# A nanobody on a YgjP-like metallopeptidase domain, round by round

The target is a YgjP-like metallopeptidase domain-containing protein from Eubacteriales, and the binder is a nanobody. Every structure and every verdict on binding here is computed; nothing was measured in a lab.

Target sequence: MLRARAKRELPARVAAYAAAMGVTPAGVRITSARTRFGSCNARNSLCFSCYLMANAQPAIDYVIVHELAHIRHKNHSAAFWAEVAKVFPDYRTRRAMLFMPALEKETM

Starting nanobody: QVQLVESGGGLVQPGGSLRLSCAASGSIDGVTIRGWYRQAPGKQRELVAHIILDVIIKYADSVKGRFTISRDNAKNTVYLQMNSLKPEDTAVYYCNEARLYAENGKLVTDEDSVSWGQGTQVTVSS

The two are predicted to dock like this:
Amino acid sequence: MLRARAKRELPARVAAYAAAMGVTPAGVRITSARTRFGSCNARNSLCFSCYLMANAQPAIDYVIVHELAHIRHKNHSAAFWAEVAKVFPDYRTRRAMLFMPALEKETM
Amino acid sequence: QVQLVESGGGLVQPGGSLRLSCAASGSIDGVTIRGWYRQAPGKQRELVAHIILDVIIKYADSVKGRFTISRDNAKNTVYLQMNSLKPEDTAVYYCNEARLYAENGKLVTDEDSVSWGQGTQVTVSS
Repeated sequence: MLRARAKRELPARVAAYAAAMGVTPAGVRITSARTRFGSCNARNSLCFSCYLMANAQPAIDYVIVHELAHIRHKNHSAAFWAEVAKVFPDYRTRRAMLFMPALEKETM
Repeated sequence: QVQLVESGGGLVQPGGSLRLSCAASGSIDGVTIRGWYRQAPGKQRELVAHIILDVIIKYADSVKGRFTISRDNAKNTVYLQMNSLKPEDTAVYYCNEARLYAENGKLVTDEDSVSWGQGTQVTVSS
């Protein structure tokens, strides 16, 4: 389901965007976190929530590029957003598309 | 199992332009590489251009600055805009598609997923 899709699809997408951005993540892991869609730690290891996969592809790709930009900037400075904007000038639109699924409460 | 259909080939004078299209029969999950290759009589098939996620684009040196690869994800179609055509560009042009996966953080082609179109003739006659 979402976890299987994430494991199948995210590593290749991360590799493609990383190559385009000239950065190298230390690793890519999939989690089931509901508090955030992605993270980049001090050692440049990336994590993505499987719930990211419930979003439209443009929003998913924005989260990937966002976390890859943290390899260069461990903050949300103007320089960080400049790295994101090099790939997606429309990143504000993509970010606005994101939602965290409200799964059991609405589907039950 | 994806079917690829090329169109847009034809006869054109040197200096002219053509736009090739490659429509795919369906969407493939994951990351794909879409490309154009060409084969002139008596020569080996050679890469002309390829595109991955609209962010990785490669051209053969012989076509840089004259050809542009692009894609329309809504139509599942890849284009090759060919400008300033030369007699040396005469060939059958083939599009292809393959799935990519990540191995040790690098993209690798899934060779079992490779699909080719049947080709479209481009003739540049002086």

Numbering runs sequentially along each chain, not by an antibody scheme.

In its modelled pose, the starting nanobody sits on a helical surface of the target that is rich in alanine. From CDR1, Val31 covers the target's Ala12 and Arg13. From CDR2, Leu53 lies against Arg13, Ala16 and Tyr17, Val55 against Tyr17 and Ala20, and Ile56 against Ala16 and Ala20. From CDR3, Ala102 meets Pro11, while Leu107 rests on Ala12, Ala15 and Ala16. It is a greasy, closely fitted interface.

Each round mutates the incumbent, the best design so far. Mutations are carried forward only when the prediction improves.

## 1. V31A/I52L/Y101W/A102I

I'm tempted to drop V31A/I52L/Y101W/A102I from the panel. Would that mean missing a better binder? No, drop it: predicted binding declines sharply, and the incumbent stays. Val31 covered the target's Ala12 and Arg13, and Ala102 met Pro11, with Ile52 and Tyr101 lightly touching Ala16 and Ala12. With the mutations, the model finds no dependable placement. Extra bulk at 101 and 102 may crowd the helix, but the four changes can't be separated.

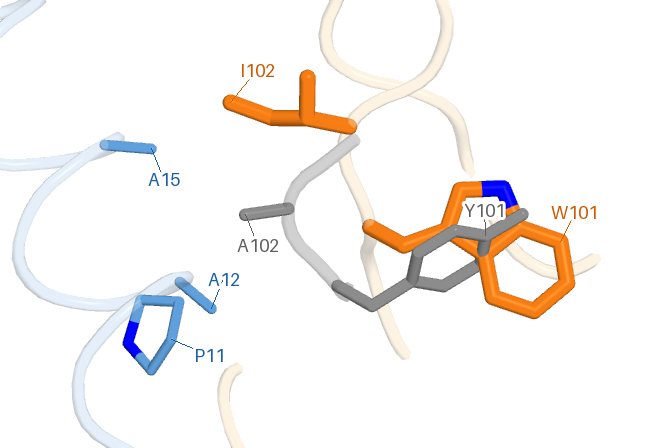
A102I and Y101W laid onto the incumbent's pose, near the target's Pro11, Ala12 and Ala15; old side chains are gray, new ones orange and target residues blue. These views use one predicted model apiece and draw its polar contacts as dashes; the discussion ignores those that don't recur across predictions.

## 2. D29S/E103R/L107V/T109V

How would D29S/E103R/L107V/T109V change the binder's engagement with the target? It is predicted to weaken it, so the incumbent stays. Three of the positions, 29 in CDR1 and 103 and 109 in CDR3, have no steady contact before or after. At 107, the smaller valine keeps the target's Ala15 and Ala16 but loses Ala12, and the binder's Val55 also lets go of Ala20. Less greasy surface is probably buried, though the mutations were tested together.

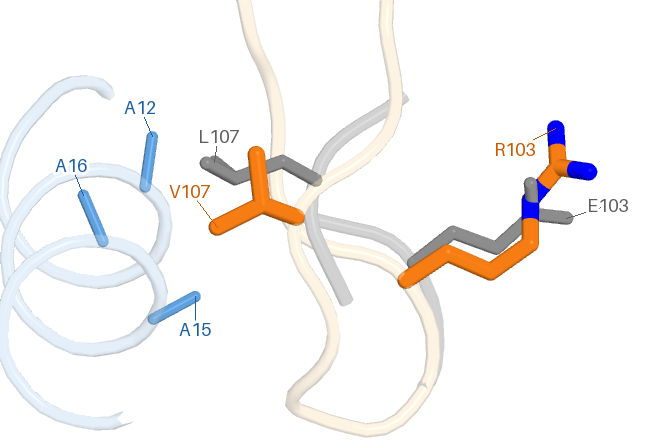
L107V and E103R, with the target's Ala12, Ala15 and Ala16.

## 3. V31I/I52L/L53I/V55I

Does V31I/I52L/L53I/V55I make this a weaker binder of the target? Yes, by prediction, and it isn't carried forward. Ile31 keeps Val31's contacts with the target's Ala12 and Arg13, and Leu52 still only grazes Ala16. The CDR2 changes matter more to the contacts: Ile53 holds Tyr17 but loses Arg13 and Ala16, while Ile55 gives up Ala20 for Phe88. Similar greasiness in a different shape seems to fit less well.

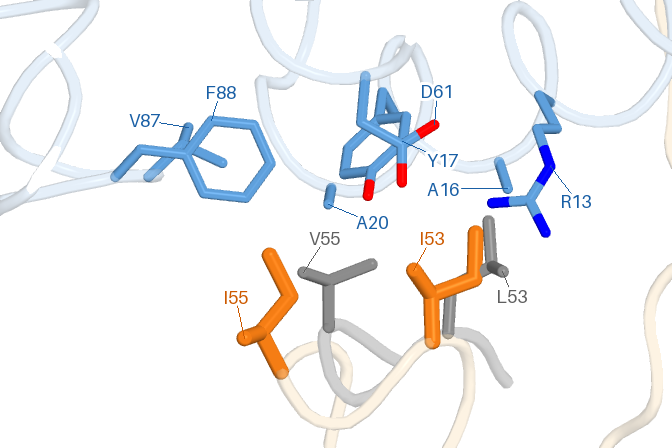
L53I and V55I, among the target's Arg13, Ala16, Tyr17, Ala20, Asp61, Val87 and Phe88.

## 4. I52K/I56L/A102P/G105L

Would leaving out I52K/I56L/A102P/G105L cost us a better binder? No, leave it out; the predicted loss is large, and the incumbent stands. Ile56 had lain on the target's Ala16 and Ala20, and Ala102 on Pro11, while Ile52 and Gly105 made only slight contact with Ala16 and Ala15. None of this survives as a trustworthy pose. Lysine at 52 puts a charge beside alanines, a plausible problem, but not one this combination isolates.

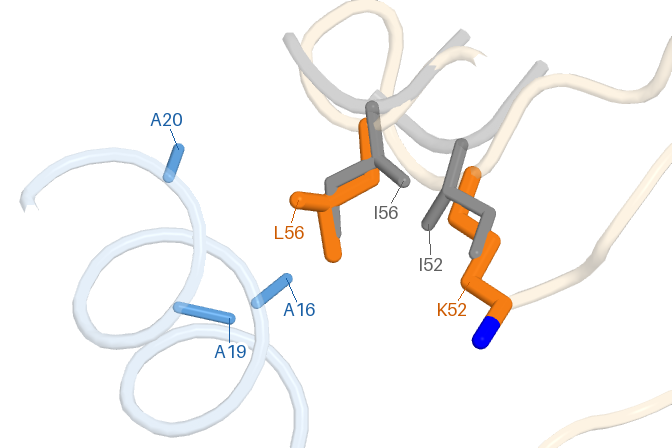
I56L and I52K, with the target's Ala16, Ala19 and Ala20.

## 5. V31Y/L53F/I56M/L100W

What would V31Y/L53F/I56M/L100W do to the binder's hold on the target? It is expected to weaken it greatly, so nothing changes in the incumbent. The starting side chains at 31, 53 and 56 cover the target's helix from Ala12 to Ala20, and Leu100 brushes Ala12. After the swap, the model can't place the binder reliably. Three larger aromatics arriving at once may be too much bulk for a close fit, and no single one can be blamed.

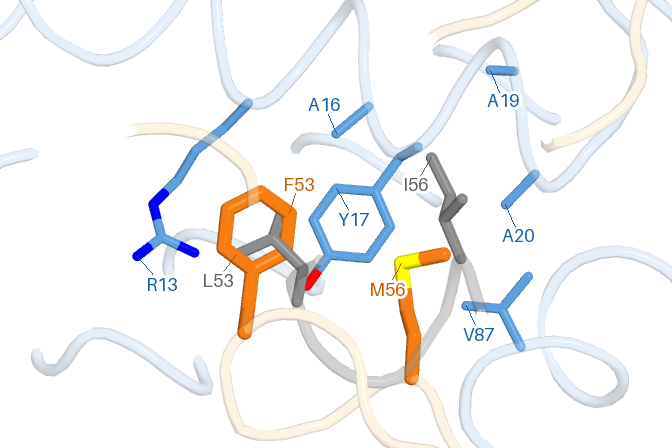
L53F and I56M, with the target's Arg13, Ala16, Tyr17, Ala19, Ala20 and Val87.

## 6. L100K/Y101F

I was wondering whether L100K/Y101F makes this binder a weaker one. It does, according to the prediction, and the incumbent is kept. Both CDR3 positions lightly touch the target's Ala12 before the change, and both still do afterward. The listed contacts therefore don't explain the drop. A charged lysine next to an alanine is one possible cost, but the loss of tyrosine's hydroxyl came with it.

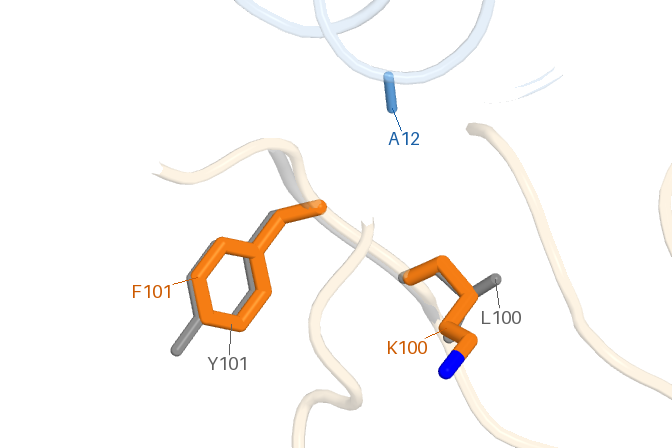
L100K and Y101F beside the target's Ala12.

## 7. I52E/L107W

Should I52E/L107W stay on the panel? No, drop it; predicted binding falls a long way, and the incumbent holds. Ile52 in CDR2 had a slight contact with the target's Ala16, and Leu107 in CDR3 lay across Ala12, Ala15 and Ala16. The altered binder has no pose worth trusting. A negative charge and a much bulkier ring both look ill suited to this alanine surface, but the pair doesn't say which hurts more.

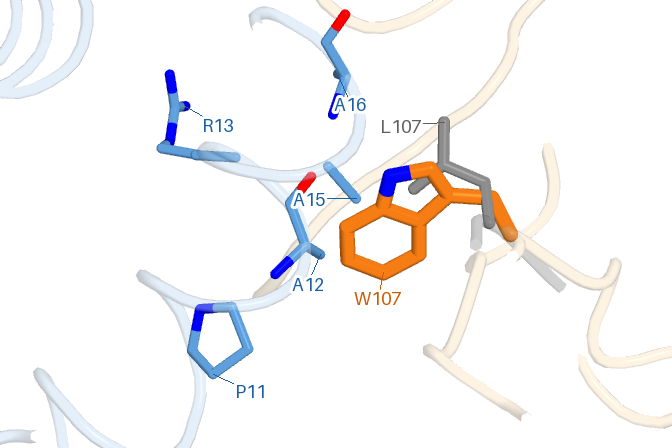
L107W laid onto the incumbent's pose, near the target's Pro11, Ala12, Arg13, Ala15 and Ala16.

## 8. V31E/G105W

How would V31E/G105W alter engagement? It is predicted to weaken it severely, and the incumbent remains. Yet the contacts look attractive. Glu31 still covers the target's Ala12 and Arg13 and adds a salt bridge with Arg13, while Trp105 reaches Pro11 and Val28, where Gly105 had merely grazed Ala15. These gains don't explain the result, which is a useful warning: an added salt bridge doesn't guarantee a better predicted binder.

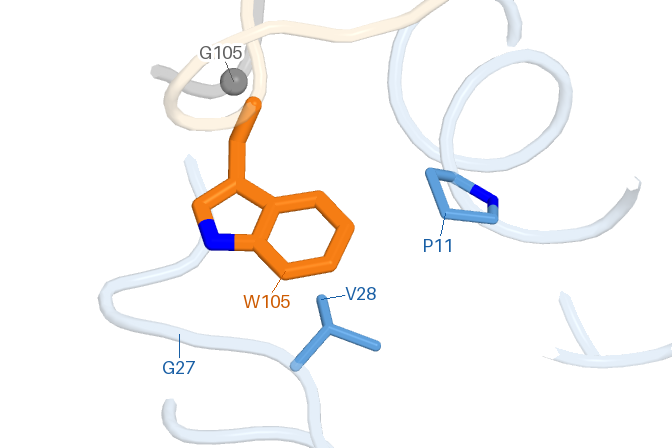
G105W, with the target's Pro11, Gly27 and Val28.

## 9. D29N/G30R/I56F/L100W

Is the nanobody carrying D29N/G30R/I56F/L100W a weaker binder? Yes, much weaker by prediction, so the incumbent is unchanged. Asp29 had no steady contact, Gly30 lightly touched the target's Arg13, Leu100 touched Ala12, and Ile56 lay on Ala16 and Ala20. The new version gives no reliable interface. Arginine at 30 would bring positive charge toward the target's own arginine, which may contribute, alongside the added bulk at 56 and 100.

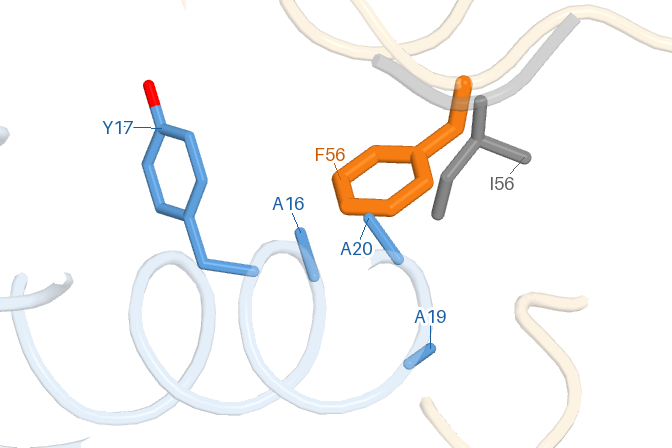
I56F laid onto the incumbent's pose, near the target's Ala16, Tyr17, Ala19 and Ala20.

## 10. I52D/L53N/I56Y/L107I

If I52D/L53N/I56Y/L107I were cut, would a better binder be lost? No, cut it; the computed decline is large, and the incumbent stays. Leu53 had covered the target's Arg13, Ala16 and Tyr17, with Ile56 and Leu107 filling in over the neighboring alanines. Here the modelled arrangement falls apart. Polar asparagine and charged aspartate likely suit this nonpolar patch poorly, although the other two mutations may share the blame.

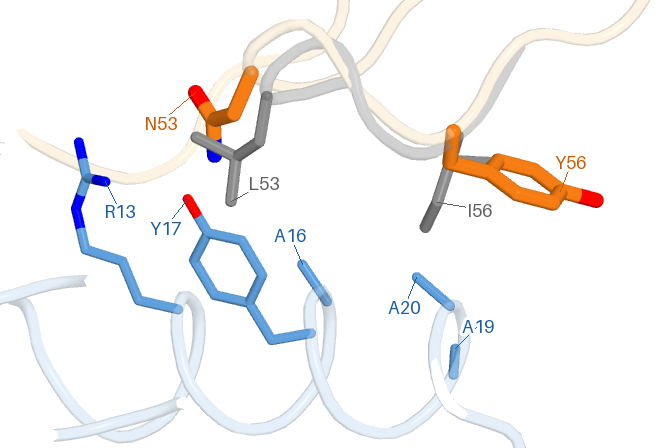
L53N and I56Y laid onto the incumbent's pose, near the target's Arg13, Ala16, Tyr17, Ala19 and Ala20.

## 11. I52M/L53V

What happens to engagement with I52M/L53V? It is predicted to weaken, and the incumbent is kept. Val53 touches the same target residues as Leu53 did: Arg13, Ala16 and Tyr17. Met52 loses the light touch on Ala16. Elsewhere in CDR2, Val55 exchanges Ala20 for Phe88, and Ile56 gains Tyr17. With losses and gains this balanced, the contacts don't clearly account for the outcome.

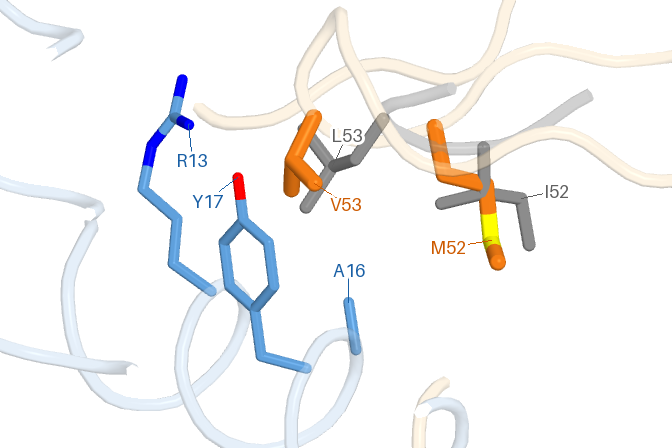
L53V and I52M, with the target's Arg13, Ala16 and Tyr17.

## 12. L53Q/Y101W

Could L53Q/Y101W leave us with a weaker binder? Yes, a far weaker one by prediction, and the incumbent stands. Leu53 had lain against the target's Arg13, Ala16 and Tyr17, and Tyr101 had brushed Ala12. Neither replacement settles into a believable position. Glutamine is polar where leucine was greasy, a likely handicap here, but the bulkier Trp101 changed at the same time.

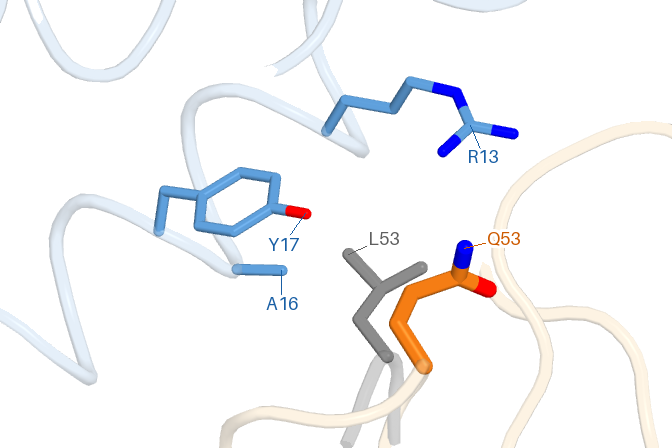
L53Q, with the target's Arg13, Ala16 and Tyr17.

## 13. V55N/G105Y

I'm tempted to drop V55N/G105Y. Would that be a mistake? Yes, keep it: it is predicted to bind better and becomes the new incumbent, so both mutations carry forward. Val55 had lain on the target's Tyr17 and Ala20; the side chain of Asn55 instead hydrogen-bonds to the backbone of Val87. Gly105 had just touched Ala15, whereas Tyr105 covers Pro25, Ala26, Gly27 and Val28. Ile56 also gains Tyr17. The tyrosine probably helps by adding a broad aromatic surface, but the two mutations weren't separated.

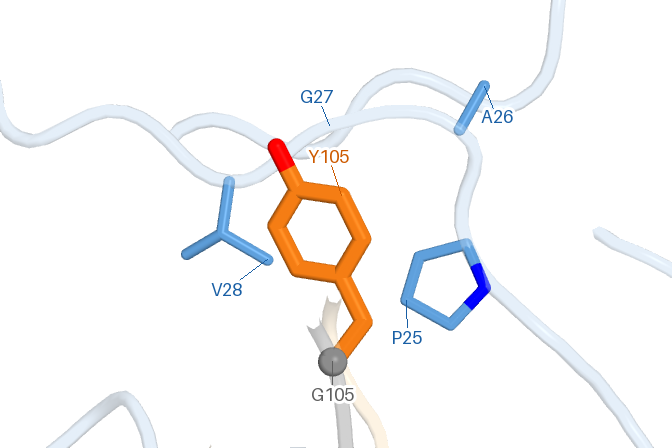
G105Y, with the target's Pro25, Ala26, Gly27 and Val28.

## 14. V31Y/I52L/L53E/Y105P

How does V31Y/I52L/L53E/Y105P affect the new incumbent's engagement? The prediction is a heavy loss, so the mutations are discarded. In this incumbent, Leu53 touches the target's Tyr17, Val31 covers Ala12 and Arg13, and Tyr105 spans Pro25 to Val28. The mutant has no confident interface. Proline can't offer tyrosine's aromatic surface, which may be part of the reason, with Glu53 and Tyr31 also in play.

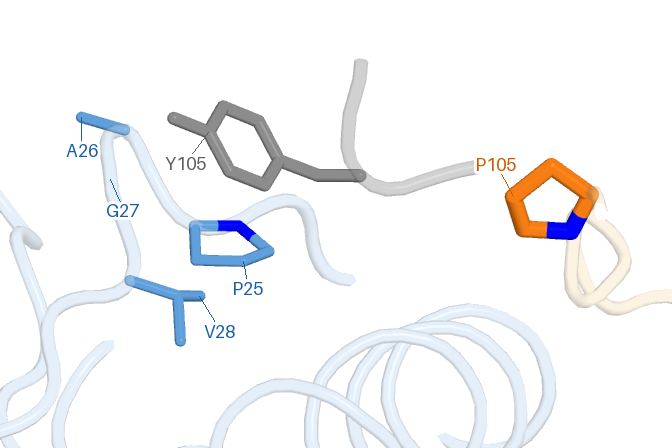
Y105P laid onto the incumbent's pose, near the target's Pro25, Ala26, Gly27 and Val28.

## 15. L100F/A102Y

Would L100F/A102Y make the binder weaker? Yes, markedly so by prediction, and the incumbent is retained. Leu100 lightly touched the target's Ala12, and little Ala102 sat on Pro11. With two aromatic rings in their place, the model no longer commits to a pose. The likeliest reason is size, since both side chains grow, Ala102 most of all.

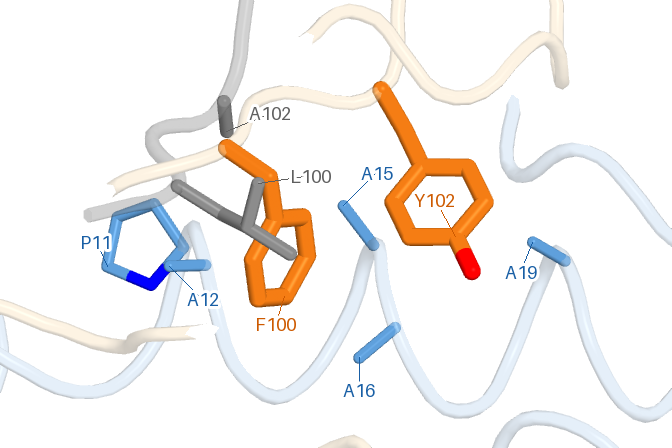
A102Y and L100F laid onto the incumbent's pose, near the target's Pro11, Ala12, Ala15, Ala16 and Ala19.

## 16. L53F/E103R/L107S/T109V

Would dropping L53F/E103R/L107S/T109V mean missing a better binder? Yes, keep it; predicted binding improves, and all four mutations join the incumbent. Leu53 had touched only the target's Tyr17, while Phe53 covers Arg13, Ala16 and Tyr17. Ser107 keeps Ala15 but loses Ala16, and Ile56 loses Ala16 too. The binder's Lys106 picks up Thr24. Arg103 and Val109 still make no steady contact. Phenylalanine's larger greasy surface plausibly helps, though the credit can't be assigned to it alone.

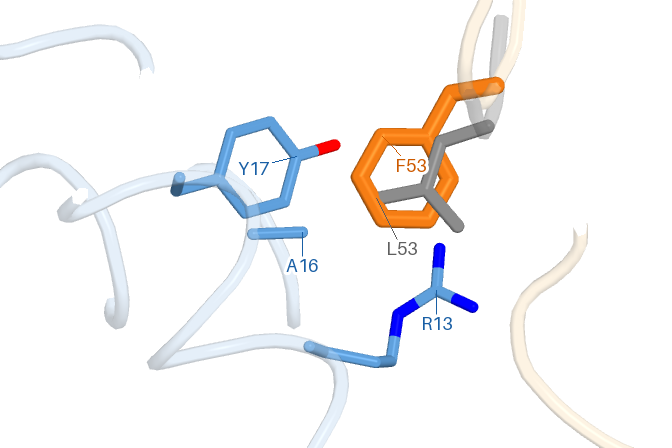
L53F, with the target's Arg13, Ala16 and Tyr17.

## 17. F53I/N55R/Y105R/S107D

What would F53I/N55R/Y105R/S107D do to engagement? It is predicted to weaken it drastically, so the incumbent stays. At stake are Phe53 on the target's Arg13, Ala16 and Tyr17, Asn55's hydrogen bond to the backbone of Val87, Tyr105 on Pro25 through Val28, and Ser107 on Ala15. None is retained in a confident pose. Three new charged side chains on a mostly nonpolar site are a reasonable suspect.

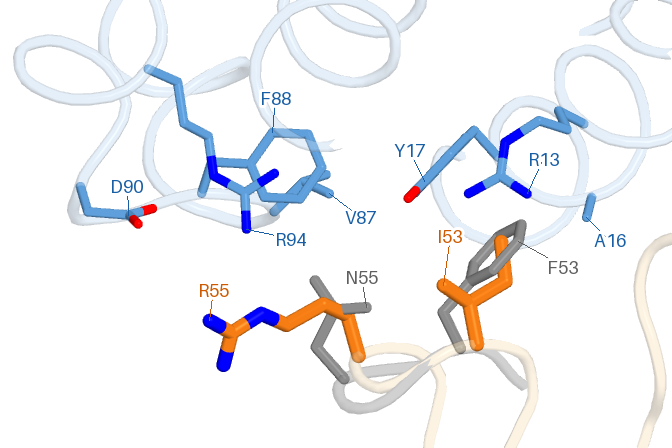
N55R and F53I laid onto the incumbent's pose, near the target's Arg13, Ala16, Tyr17, Val87, Phe88, Asp90 and Arg94.

## The final design and what this target wants

The overall best is the starting nanobody plus L53F/V55N/E103R/G105Y/L107S/T109V. It is predicted to bind far better than the start, with a confident modelled interface.

Final nanobody: QVQLVESGGGLVQPGGSLRLSCAASGSIDGVTIRGWYRQAPGKQRELVAHIIFDNIIKYADSVKGRFTISRDNAKNTVYLQMNSLKPEDTAVYYCNEARLYARNYKSVVDEDSVSWGQGTQVTVSS

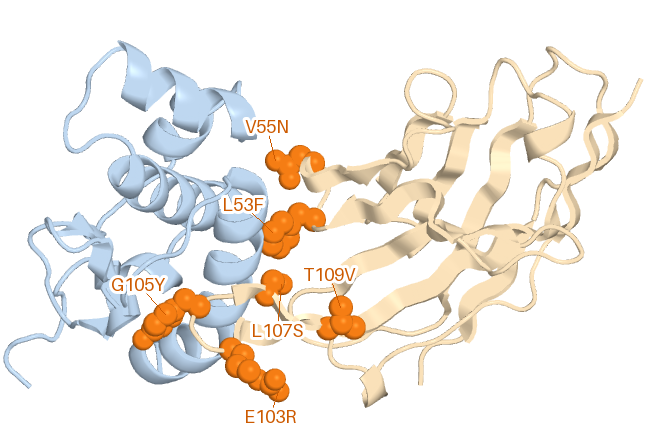
The whole final complex, with the target in pale blue, the binder in pale orange and the changed side chains as orange spheres.

The predictions favor a binder that covers the target's alanine-rich helix with compact, greasy side chains and reaches past it with a few well-chosen contacts. Position 31 keeps its valine on Ala12 and Arg13; alanine, isoleucine, tyrosine and glutamate all appear only in losing combinations. Position 53 favors a large greasy side chain. Phenylalanine does well there in one combination and fails in another, so its surroundings matter, while asparagine, glutamine and glutamate appear only in heavy losses.

At 55, asparagine's hydrogen bond to the backbone of Val87 accompanies a gain, whereas isoleucine and arginine accompany losses. At 105, tyrosine over Pro25 to Val28 is the favored choice; leucine, tryptophan, proline and arginine all sit in failed sets. Isoleucine at 56 and small alanine at 102 are best left alone, since every set that changes them is predicted to do far worse. Position 107 tolerates serine in the final design, while tryptophan and aspartate come with large losses.

What to avoid, then, is charge at 52, where lysine, glutamate and aspartate all come with steep losses, and added bulk at 100 to 102, where the contacts are light or the side chain small. Most of these mutations were tested in groups, so treat each lesson as a lean, not a rule.